# Adapting a nanobody to a thioredoxin domain-containing protein

The target is a thioredoxin domain-containing protein from Myxococcia, possibly shown here as one domain of the full protein. The binder is a nanobody, a single antibody domain that reaches its target mostly through three loops, CDR1 to CDR3. Residues are numbered sequentially along each chain as shown.

Target sequence: MKQAASAPPPQAAANDEPAGPENDQTVTKVDPGTSPSRGPKNAPVTMVVFSEFQCPFCSRIKPTLDAIEQEYKGKVRIVFKHFPLDFHQNAKPAAMASMAAAEQGKFWEMHDKLFANQQSLDRASLEKYAQEIGLDMNKFKTALDSNKFASAIEEDVKLGQSVGVNGTPATFINGRKIGGAYPLDTFKKVLEQELAKVKKGA

Starting nanobody sequence: EVQLVESGGGLVQPGGSLRLSCTASGMIYYPNTMGWYRQAPGNQRELAATITTKGRTNYADSVKGRFTISRDKNTVYLQMNSLKPEDTAVYYCHLKLTGIGVLSLDYWGQGTQVTVSS

In silico complex, binder last:
């Protein structure tokens, strides 16, 4: 693909084609369900993020999502949905560990541990993180050994597939999709557009 | 995080040869480009050679015909022949991952010194 159309000059297509997600008004409803979330449940904007703990691009946008939570406090709910990729051997075990933490009220603590340690997601490491965040270890190990959350993770995968998720991360901001890793400004542009619509429609 | 471990640098006389290697930790499942960049003191880091997962190579003009890049999965090699004093630099292994969306991920090794001196 190198330089066949030269990227730096403005292309005539820029006038007639969407440049990115901020120009695509397509809305696909994605039900938050009971998935872990942060921010107010009644926030005017809901971001549903299909994510995966072994995916380096999911880690790449984590600071972006954290900044959005802080900058848009009160206005945005961020919902985490699982989409473990088959070629990442430890993605599903890490997803299971996060849900075992969620049933003990510590999803986001485990979420942050897992993303900070993407090269160490083997079973021994998952147990270490659970202990560091103060989980009941017998309950945690029992949840993992019994695959307690496997069906919840599969439900998220099926939902993601039904709405066109074919890789991670995939973010739906009031149903508007940002497929893949994008700069913070791209997320903010879509967010601000959706905030403006909610105010108008109220 | 992916880590890159370089080896093979050293001191060599003009006209000599060195072979650099770099191994990326773990399994890399994304389309990617591995390669070598170099930096002489006081200069900006510059491309020497790259190779994609499909084997497509790219070389800086200053090394064409003298350097050969090759790869085996997560290990990239740079064969440097007919070395000149101006090839003296720290050589950094580089890995660029591409995914969906517009952002890529770039990883750098710690560098290995190549010194060409008579």
């Amino acid at each position: 693909m190198k330089q066949a159309a030269s990227a730096p000059p403005p292309q005539a297509a820029a006038n007639d084609e969407p440049a990115g997600p901020e120009n695509d008004q397509t809305v696909t409803k994605v039900d938050p369900g009971t998935s872990p979330s942060r921010g107010p449940k009644n926030a005017p904007v809901t971001m549903v993020v299909f994510s995966e703990f072994q995916c380096p691009f999911c880690s790449r946008i984590k600071p972006t999502l954290d900044a959005i939570e802080q900058e848009y406090k009160g206005k945005v709910r961020i919902v985490f949905k699982h989409f473990p990729l088959d070629f990442h051997q430890n993605a599903k075990p890490a997803a299971m560990a996060s849900m075992a933490a969620a049933e003990q009220g510590k999803f986001w603590e485990m979420h942050d541990k897992l993303f900070a340690n993407q090269q160490s997601l083997d079973r021994a490491s998952l147990e270490k993180y659970a202990q560091e965040i103060g989980l009941d270890m017998n309950k945690f190990k029992t949840a993992l050994d019994s695959n307690k959350f496997a069906s919840a993770i599969e439900e998220d995968v099926k939902l993601g597939q039904s709405v066109g998720v074919n890789g991670t991360p995939a973010t739906f901001i009031n149903g508007r999709k940002i497929g893949g890793a994008y700069p913070l400004d791209t997320f903010k542009k879509v967010l601000e557009q959706e905030l403006a619509k909610v105010k108008k429609g109220a | 995080e992916v880590q890159l471990v370089e080896s093979g640098g050293g001191l060599v006389q003009p006209g000599g040869s060195l072979r650099l290697s770099c191994t990326a930790s773990g399994m890399i499942y994304y389309p990617n480009t591995m390669g070598w960049y170099r930096q002489a003191p006081g200069n900006q880091r510059e491309l020497a050679a790259t190779i994609t997962t499909k084997g497509r190579t790219n070389y800086a003009d200053s090394v064409k015909g003298r350097f050969t890049i090759s790869r085996d999965k997560n290990t990239v090699y740079l064969q440097m022949n007919s070395l000149k004093p101006e090839d003296t630099a720290v050589y950094y292994c580089h890995l660029k991952l591409t995914g969906i969306g517009v952002l890529s991920l770039d990883y750098w090794g710690q560098g290995t010194q190549v010194t060409v001196s008579s």

## The site and the starting design

Every structure and binding outcome below is computed by a model; none has been measured in a laboratory.

The target's site joins a helix carrying Pro56, Phe57 and Arg60 to loops holding Phe87, His88 and the stretch from Gly180 to Pro183, with Gly179 on a neighboring strand. It is largely nonpolar, with glycines that leave little side chain to grip and one clear positive charge, Arg60.

In the starting nanobody, CDR1 supplies Tyr29, which lies against target Phe87 and His88, and Tyr30, which covers Pro56, Phe57 and His88. CDR3 does most of the rest. Its Ile100 rests on Gly167, Gly179 and Gly180, Val102 on Tyr182, Leu103 on Arg60 and Ala181 to Pro183, and Leu105 on Pro56, Phe57 and Arg60. The backbones of binder residues 100, 102 and 103 hydrogen-bond with the backbone of Ala181. At the edge, the backbone of framework residue Glu1 hydrogen-bonds to Gln119.

## G101L

This substitution puts leucine in place of Gly101, in the middle of CDR3. The variant is predicted to bind much more weakly than the starting design, which is kept. Gly101 lightly touches target residues Gly179 to Tyr182, and with leucine the model finds no pose it trusts. A likely reason is size: leucine adds bulk where glycine has no side chain.

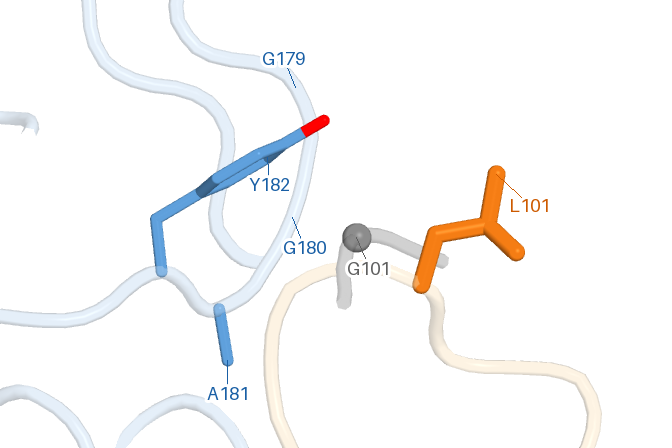
G101L laid onto the earlier design's pose, with the old side chain in gray, the new one in orange and target residues Gly179, Gly180, Ala181 and Tyr182 in blue. Here and below, any dashes link polar atoms that lie close in one sampled model; only those that persist from model to model count as bonds in the text.

## L97D

Here Leu97, near the start of CDR3, becomes aspartate. The variant is predicted to bind much worse than the starting design, which remains the best design so far. Leu97 makes slight contact with the target's Pro56 and Phe57, and the model cannot place the aspartate version reliably. A negative charge probably suits these nonpolar neighbors poorly.

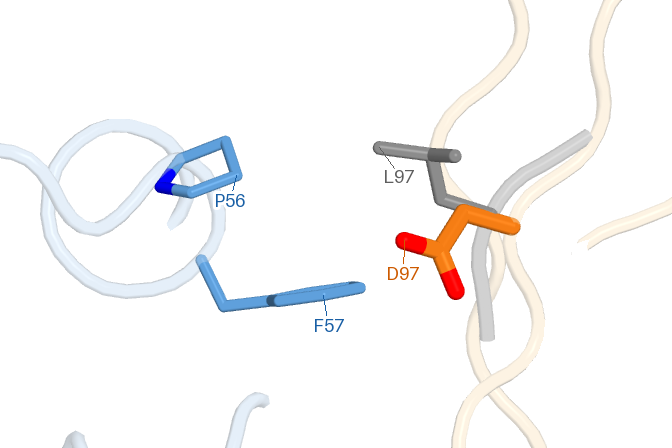
L97D laid onto the earlier design's pose, beside target residues Pro56 and Phe57.

## G99T

Gly99, also in CDR3, is exchanged for threonine. Predicted binding is much weaker than that of the starting design, so the substitution is dropped. Gly99 only grazes target Phe57, and the threonine variant has no dependable modelled pose. The added side chain may be more than this tight spot accepts.

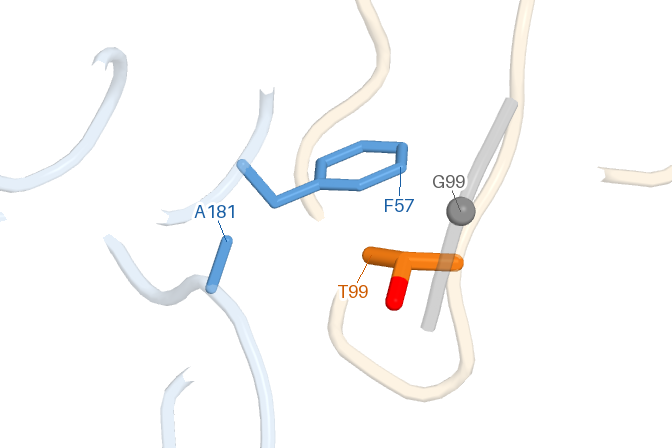
G99T, with target residues Phe57 and Ala181.

## L103I

Leu103, toward the end of CDR3, changes to isoleucine, a side chain of the same size but different branching. This variant is predicted to bind better than the starting design and becomes the best design so far. Isoleucine keeps every listed contact: Arg60, Ala181, Tyr182 and Pro183 on the target, plus the backbone hydrogen bond with Ala181. The contacts therefore do not explain the gain.

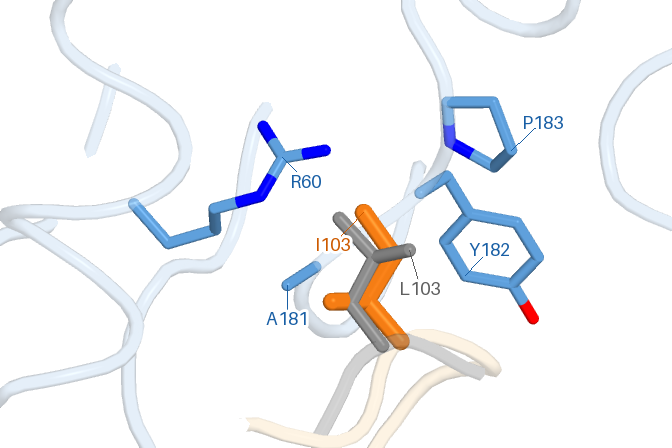
L103I, with target residues Arg60, Ala181, Tyr182 and Pro183.

## P31D

In CDR1, Pro31 is replaced by aspartate. The variant is predicted to bind much more weakly than the best design so far, which stays in place. Pro31 has no lasting contact with the target, and the model gives no reliable pose for the aspartate version. Contacts offer no explanation here.

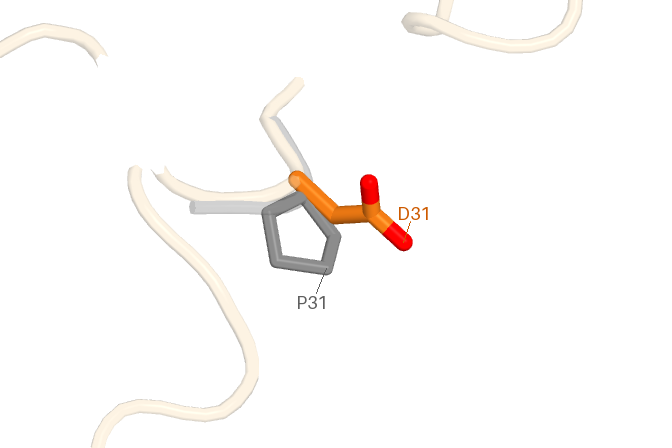
P31D laid onto the earlier design's pose, with no target residue close enough to be drawn.

## I103D/L105I

Two CDR3 substitutions come together: Ile103 to aspartate and Leu105 to isoleucine. The pair is predicted to bind much worse than the best design so far and is not carried forward. Ile103 covers Arg60 and Ala181 to Pro183 on the target, while Leu105 covers Pro56, Phe57 and Arg60. With both changed, no trustworthy pose emerges, and this variant cannot show which change matters more.

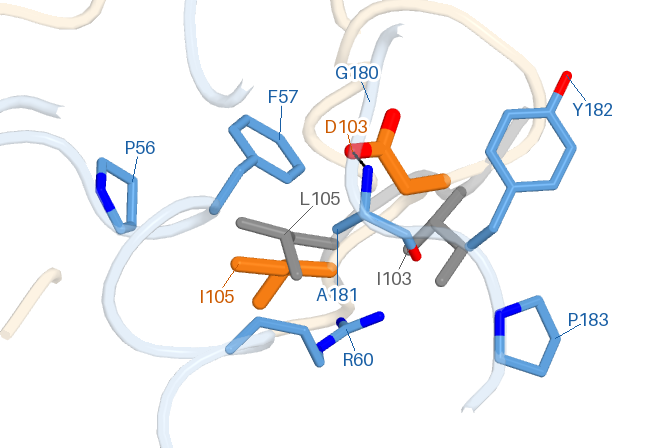
I103D/L105I, with target residues Pro56, Phe57, Arg60, Gly180, Ala181, Tyr182 and Pro183.

## G99Y

Gly99 is changed again, this time to tyrosine. The variant is predicted to bind much more weakly than the best design so far, which is retained. The glycine's light touch on target Phe57 gives way to a model without a credible pose. An aromatic ring opposite Phe57 might sound attractive, but tyrosine is far larger than glycine, and its bulk is a plausible problem.

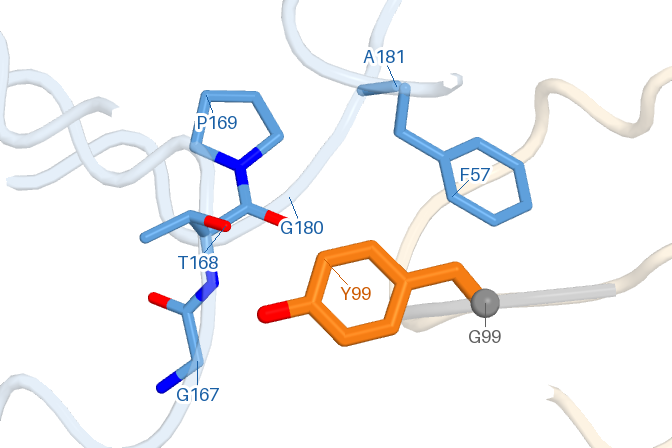
G99Y, with target residues Phe57, Gly167, Thr168, Pro169, Gly180 and Ala181.

## P31D/T98F

This variant joins P31D in CDR1 to a substitution of phenylalanine for Thr98 in CDR3. Together they are predicted to bind more tightly than the best design so far, and both are carried forward. Asp31 still has no lasting target contact, and Phe98, like Thr98, only brushes target Phe57, although the modelled pose moves. P31D alone fares much worse on the same background, so the gain depends on T98F being present. How T98F would do alone is unknown, and the contacts do not reveal how it helps.

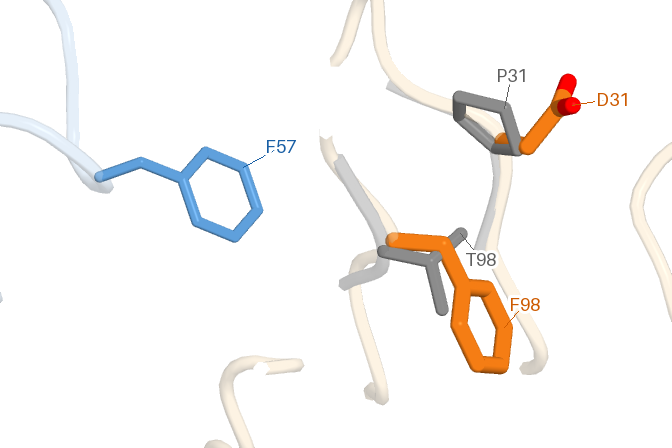
P31D/T98F, with target residue Phe57.

## Y29T/Y30F

Both CDR1 tyrosines change: Tyr29 to threonine and Tyr30 to phenylalanine. The variant is predicted to bind worse than the best design so far, so neither change is kept. Thr29 still meets target Phe87, and Phe30 still meets Pro56, Phe57 and His88, but the pose shifts. The listed contacts do not account for the loss, nor can it be assigned to one substitution.

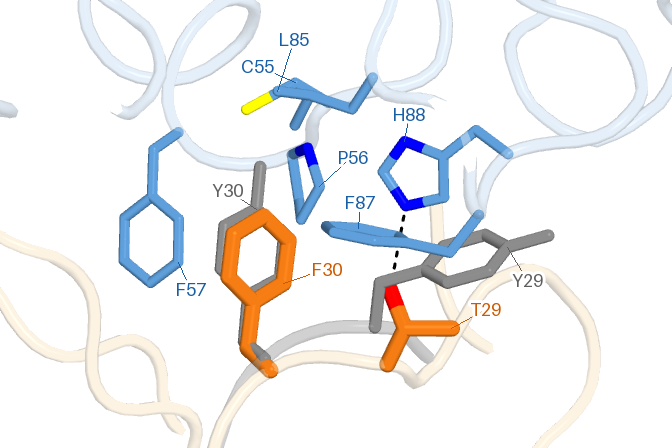
Y29T/Y30F, with the old binder laid onto the new pose and target residues Cys55, Pro56, Phe57, Leu85, Phe87 and His88.

## G99N

Asparagine now takes the place of Gly99. Predicted binding is much weaker than for the best design so far, which stands unchanged. As before, Gly99 has only slight contact with target Phe57, and its replacement leaves the model without a firm pose. Threonine, tyrosine and asparagine differ in chemistry but all add a side chain, which suggests that glycine itself is what suits this position.

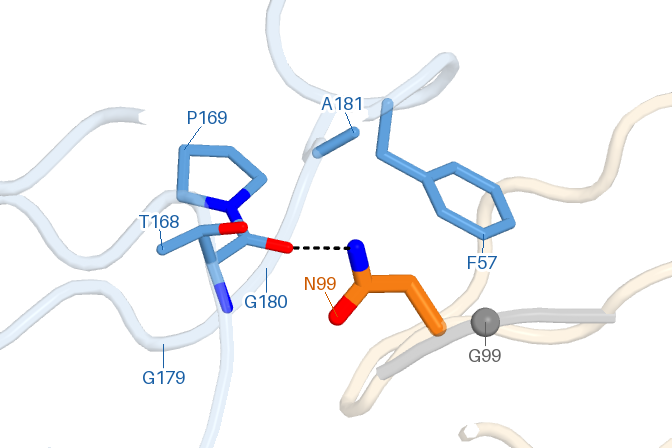
G99N, with target residues Phe57, Thr168, Pro169, Gly179, Gly180 and Ala181.

## I103E

Ile103 is replaced by glutamate, with nothing else altered. The variant is predicted to bind much worse than the best design so far and is set aside. Ile103 lies against target Arg60, Ala181, Tyr182 and Pro183; with glutamate, the modelled pose is no longer reliable. Opposite charges attract, yet Arg60 nearby is evidently not enough to make glutamate welcome in this prediction. The position probably needs a nonpolar side chain.

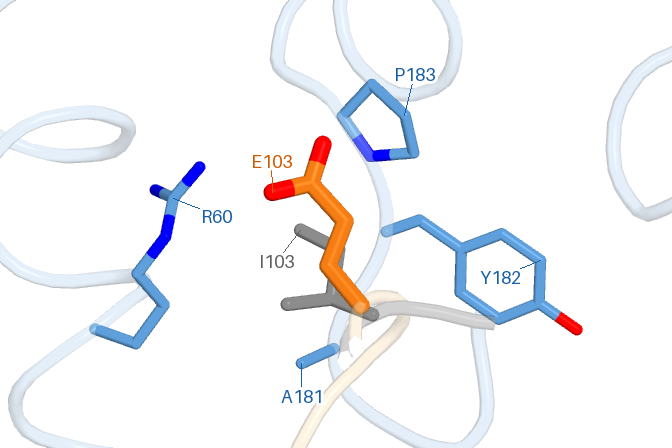
I103E laid onto the earlier design's pose, with target residues Arg60, Ala181, Tyr182 and Pro183.

## L97N/L105F

Leu97 becomes asparagine while Leu105 becomes phenylalanine. The pair is predicted to bind much more weakly than the best design so far, which is kept. Leu97 lightly meets target Pro56 and Phe57, and Leu105 covers those two and Arg60. The model settles on no dependable pose for the pair, so the loss cannot be divided between a polar residue at 97 and a larger ring at 105.

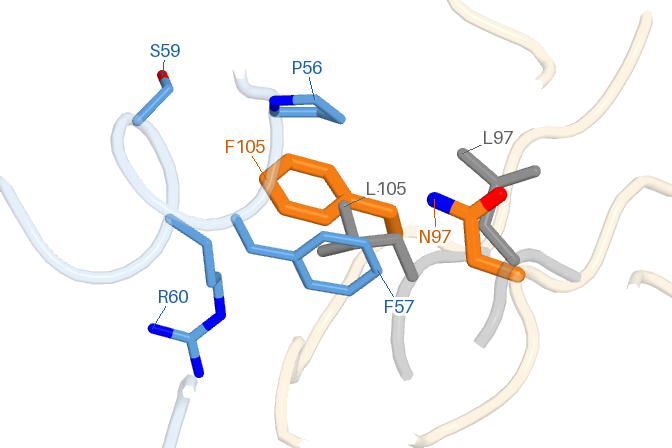
L97N/L105F laid onto the earlier design's pose, with target residues Pro56, Phe57, Ser59 and Arg60.

## I100P

In CDR3, Ile100 is exchanged for proline. The variant is predicted to bind better than the best design so far and takes its place. Ile100 touches target Gly167, Gly179 and Gly180; Pro100 keeps only Gly180 but shares a backbone hydrogen bond with Ala181. Neighboring Gly101 also gains one with the backbone of Gly179. Proline's rigidity may help hold the loop in a shape that favors these bonds.

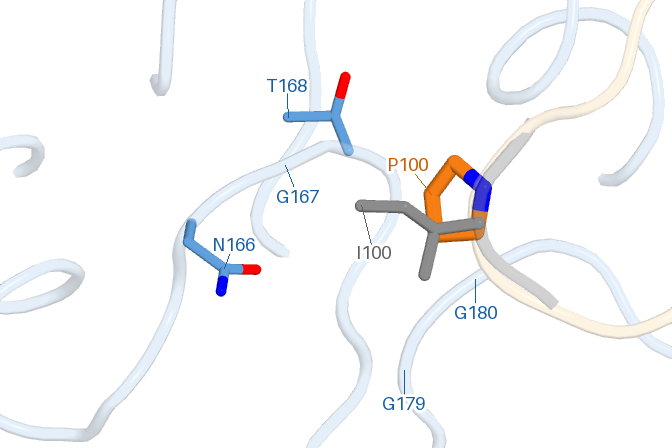
I100P, with target residues Asn166, Gly167, Thr168, Gly179 and Gly180.

## Y30L

Tyr30, in CDR1, becomes leucine. The variant is predicted to bind much more weakly than the best design so far, so tyrosine stays. Tyr30 covers target Pro56, Phe57 and His88, whereas Leu30 meets Phe57 and Phe87 in a shifted pose. Binder Leu97 now lies against Phe57, but this does not make up the difference. Loss of the aromatic ring is a likely cause.

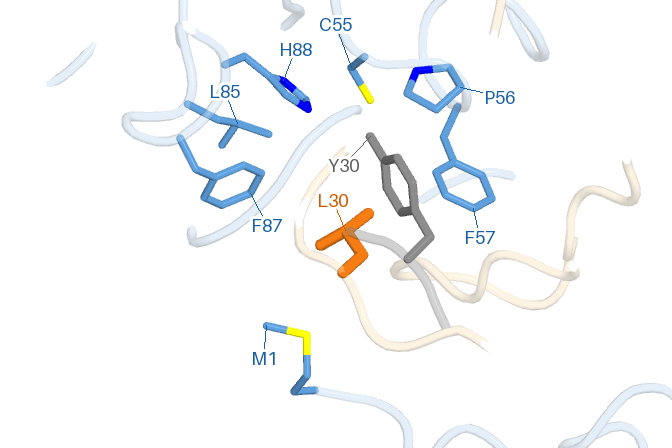
Y30L, with target residues Met1, Cys55, Pro56, Phe57, Leu85, Phe87 and His88.

## Y29E

Next door, Tyr29 is replaced by glutamate. The variant is predicted to bind about as tightly as the best design so far, which is left as it is. Glu29 still rests against target Phe87, though the pose shifts. Keeping that contact may be why the position tolerates the loss of its ring.

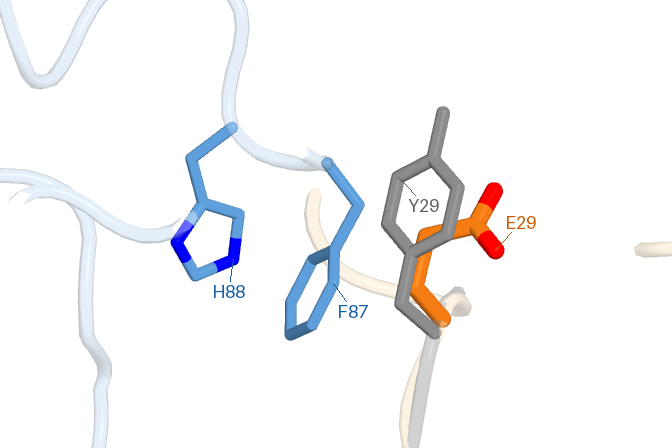
Y29E, with target residues Phe87 and His88.

## P100L/V102I

Pro100 becomes leucine and Val102 becomes isoleucine, both in CDR3. Together they are predicted to bind much worse than the best design so far, and neither is adopted. Pro100 touches target Gly180, Val102 touches Tyr182, and both share backbone hydrogen bonds with Ala181. The variant has no pose the model can support. Both side chains are nonpolar, so polarity is not the issue, and the pair does not show which change does the harm.

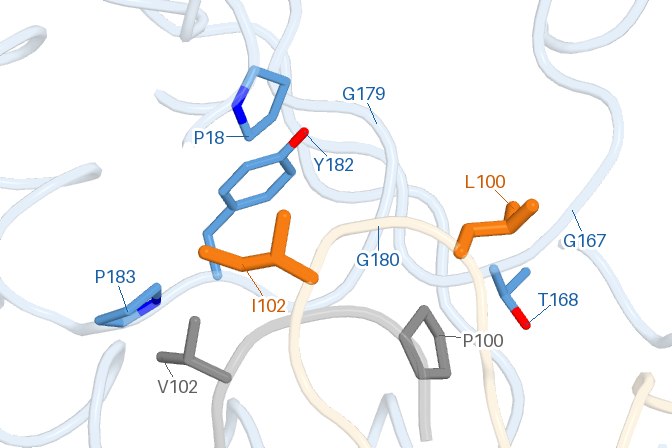
P100L/V102I, with target residues Pro18, Gly167, Thr168, Gly179, Gly180, Tyr182 and Pro183.

## The best design overall

The best design overall carries P31D, T98F, I100P and L103I. It is predicted to bind much more tightly than the starting nanobody, with moderate confidence in its modelled interface.

Final nanobody sequence: EVQLVESGGGLVQPGGSLRLSCTASGMIYYDNTMGWYRQAPGNQRELAATITTKGRTNYADSVKGRFTISRDKNTVYLQMNSLKPEDTAVYYCHLKLFGPGVISLDYWGQGTQVTVSS

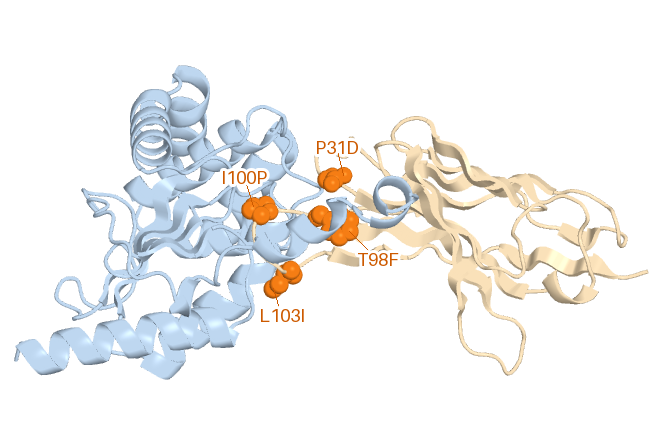
The whole final complex, with the target in pale blue, the binder in pale orange and the side chains that differ from the start as orange spheres.

## What this target wants from a binder

The predictions favor a CDR3 that lies along the target's Gly179 to Pro183 stretch, held by backbone hydrogen bonds and nonpolar side chains. Position 103 carries much of this contact. It favors isoleucine over leucine and rejects glutamate; aspartate also fails, though only alongside another change. An acid placed near Arg60 is therefore no safe bet here.

Glycine is favored at 99, where every replacement tried does much worse, and at 101, where leucine does. Proline is favored over isoleucine at 100. Leucine there, and isoleucine at 102, fail only as a pair, so the separate verdicts stay open.

Facing Pro56 and Phe57, the predictions favor leucine over aspartate at 97. Leucine at 105 is the sensible default, but its replacements were never tried alone. In CDR1, position 30 favors tyrosine over leucine, while position 29 accepts glutamate.

Finally, aspartate at 31 is favored only in company with phenylalanine at 98. Substitutions can depend on one another, even when neither makes a strong contact, so a change that fails alone may still be worth trying with a partner.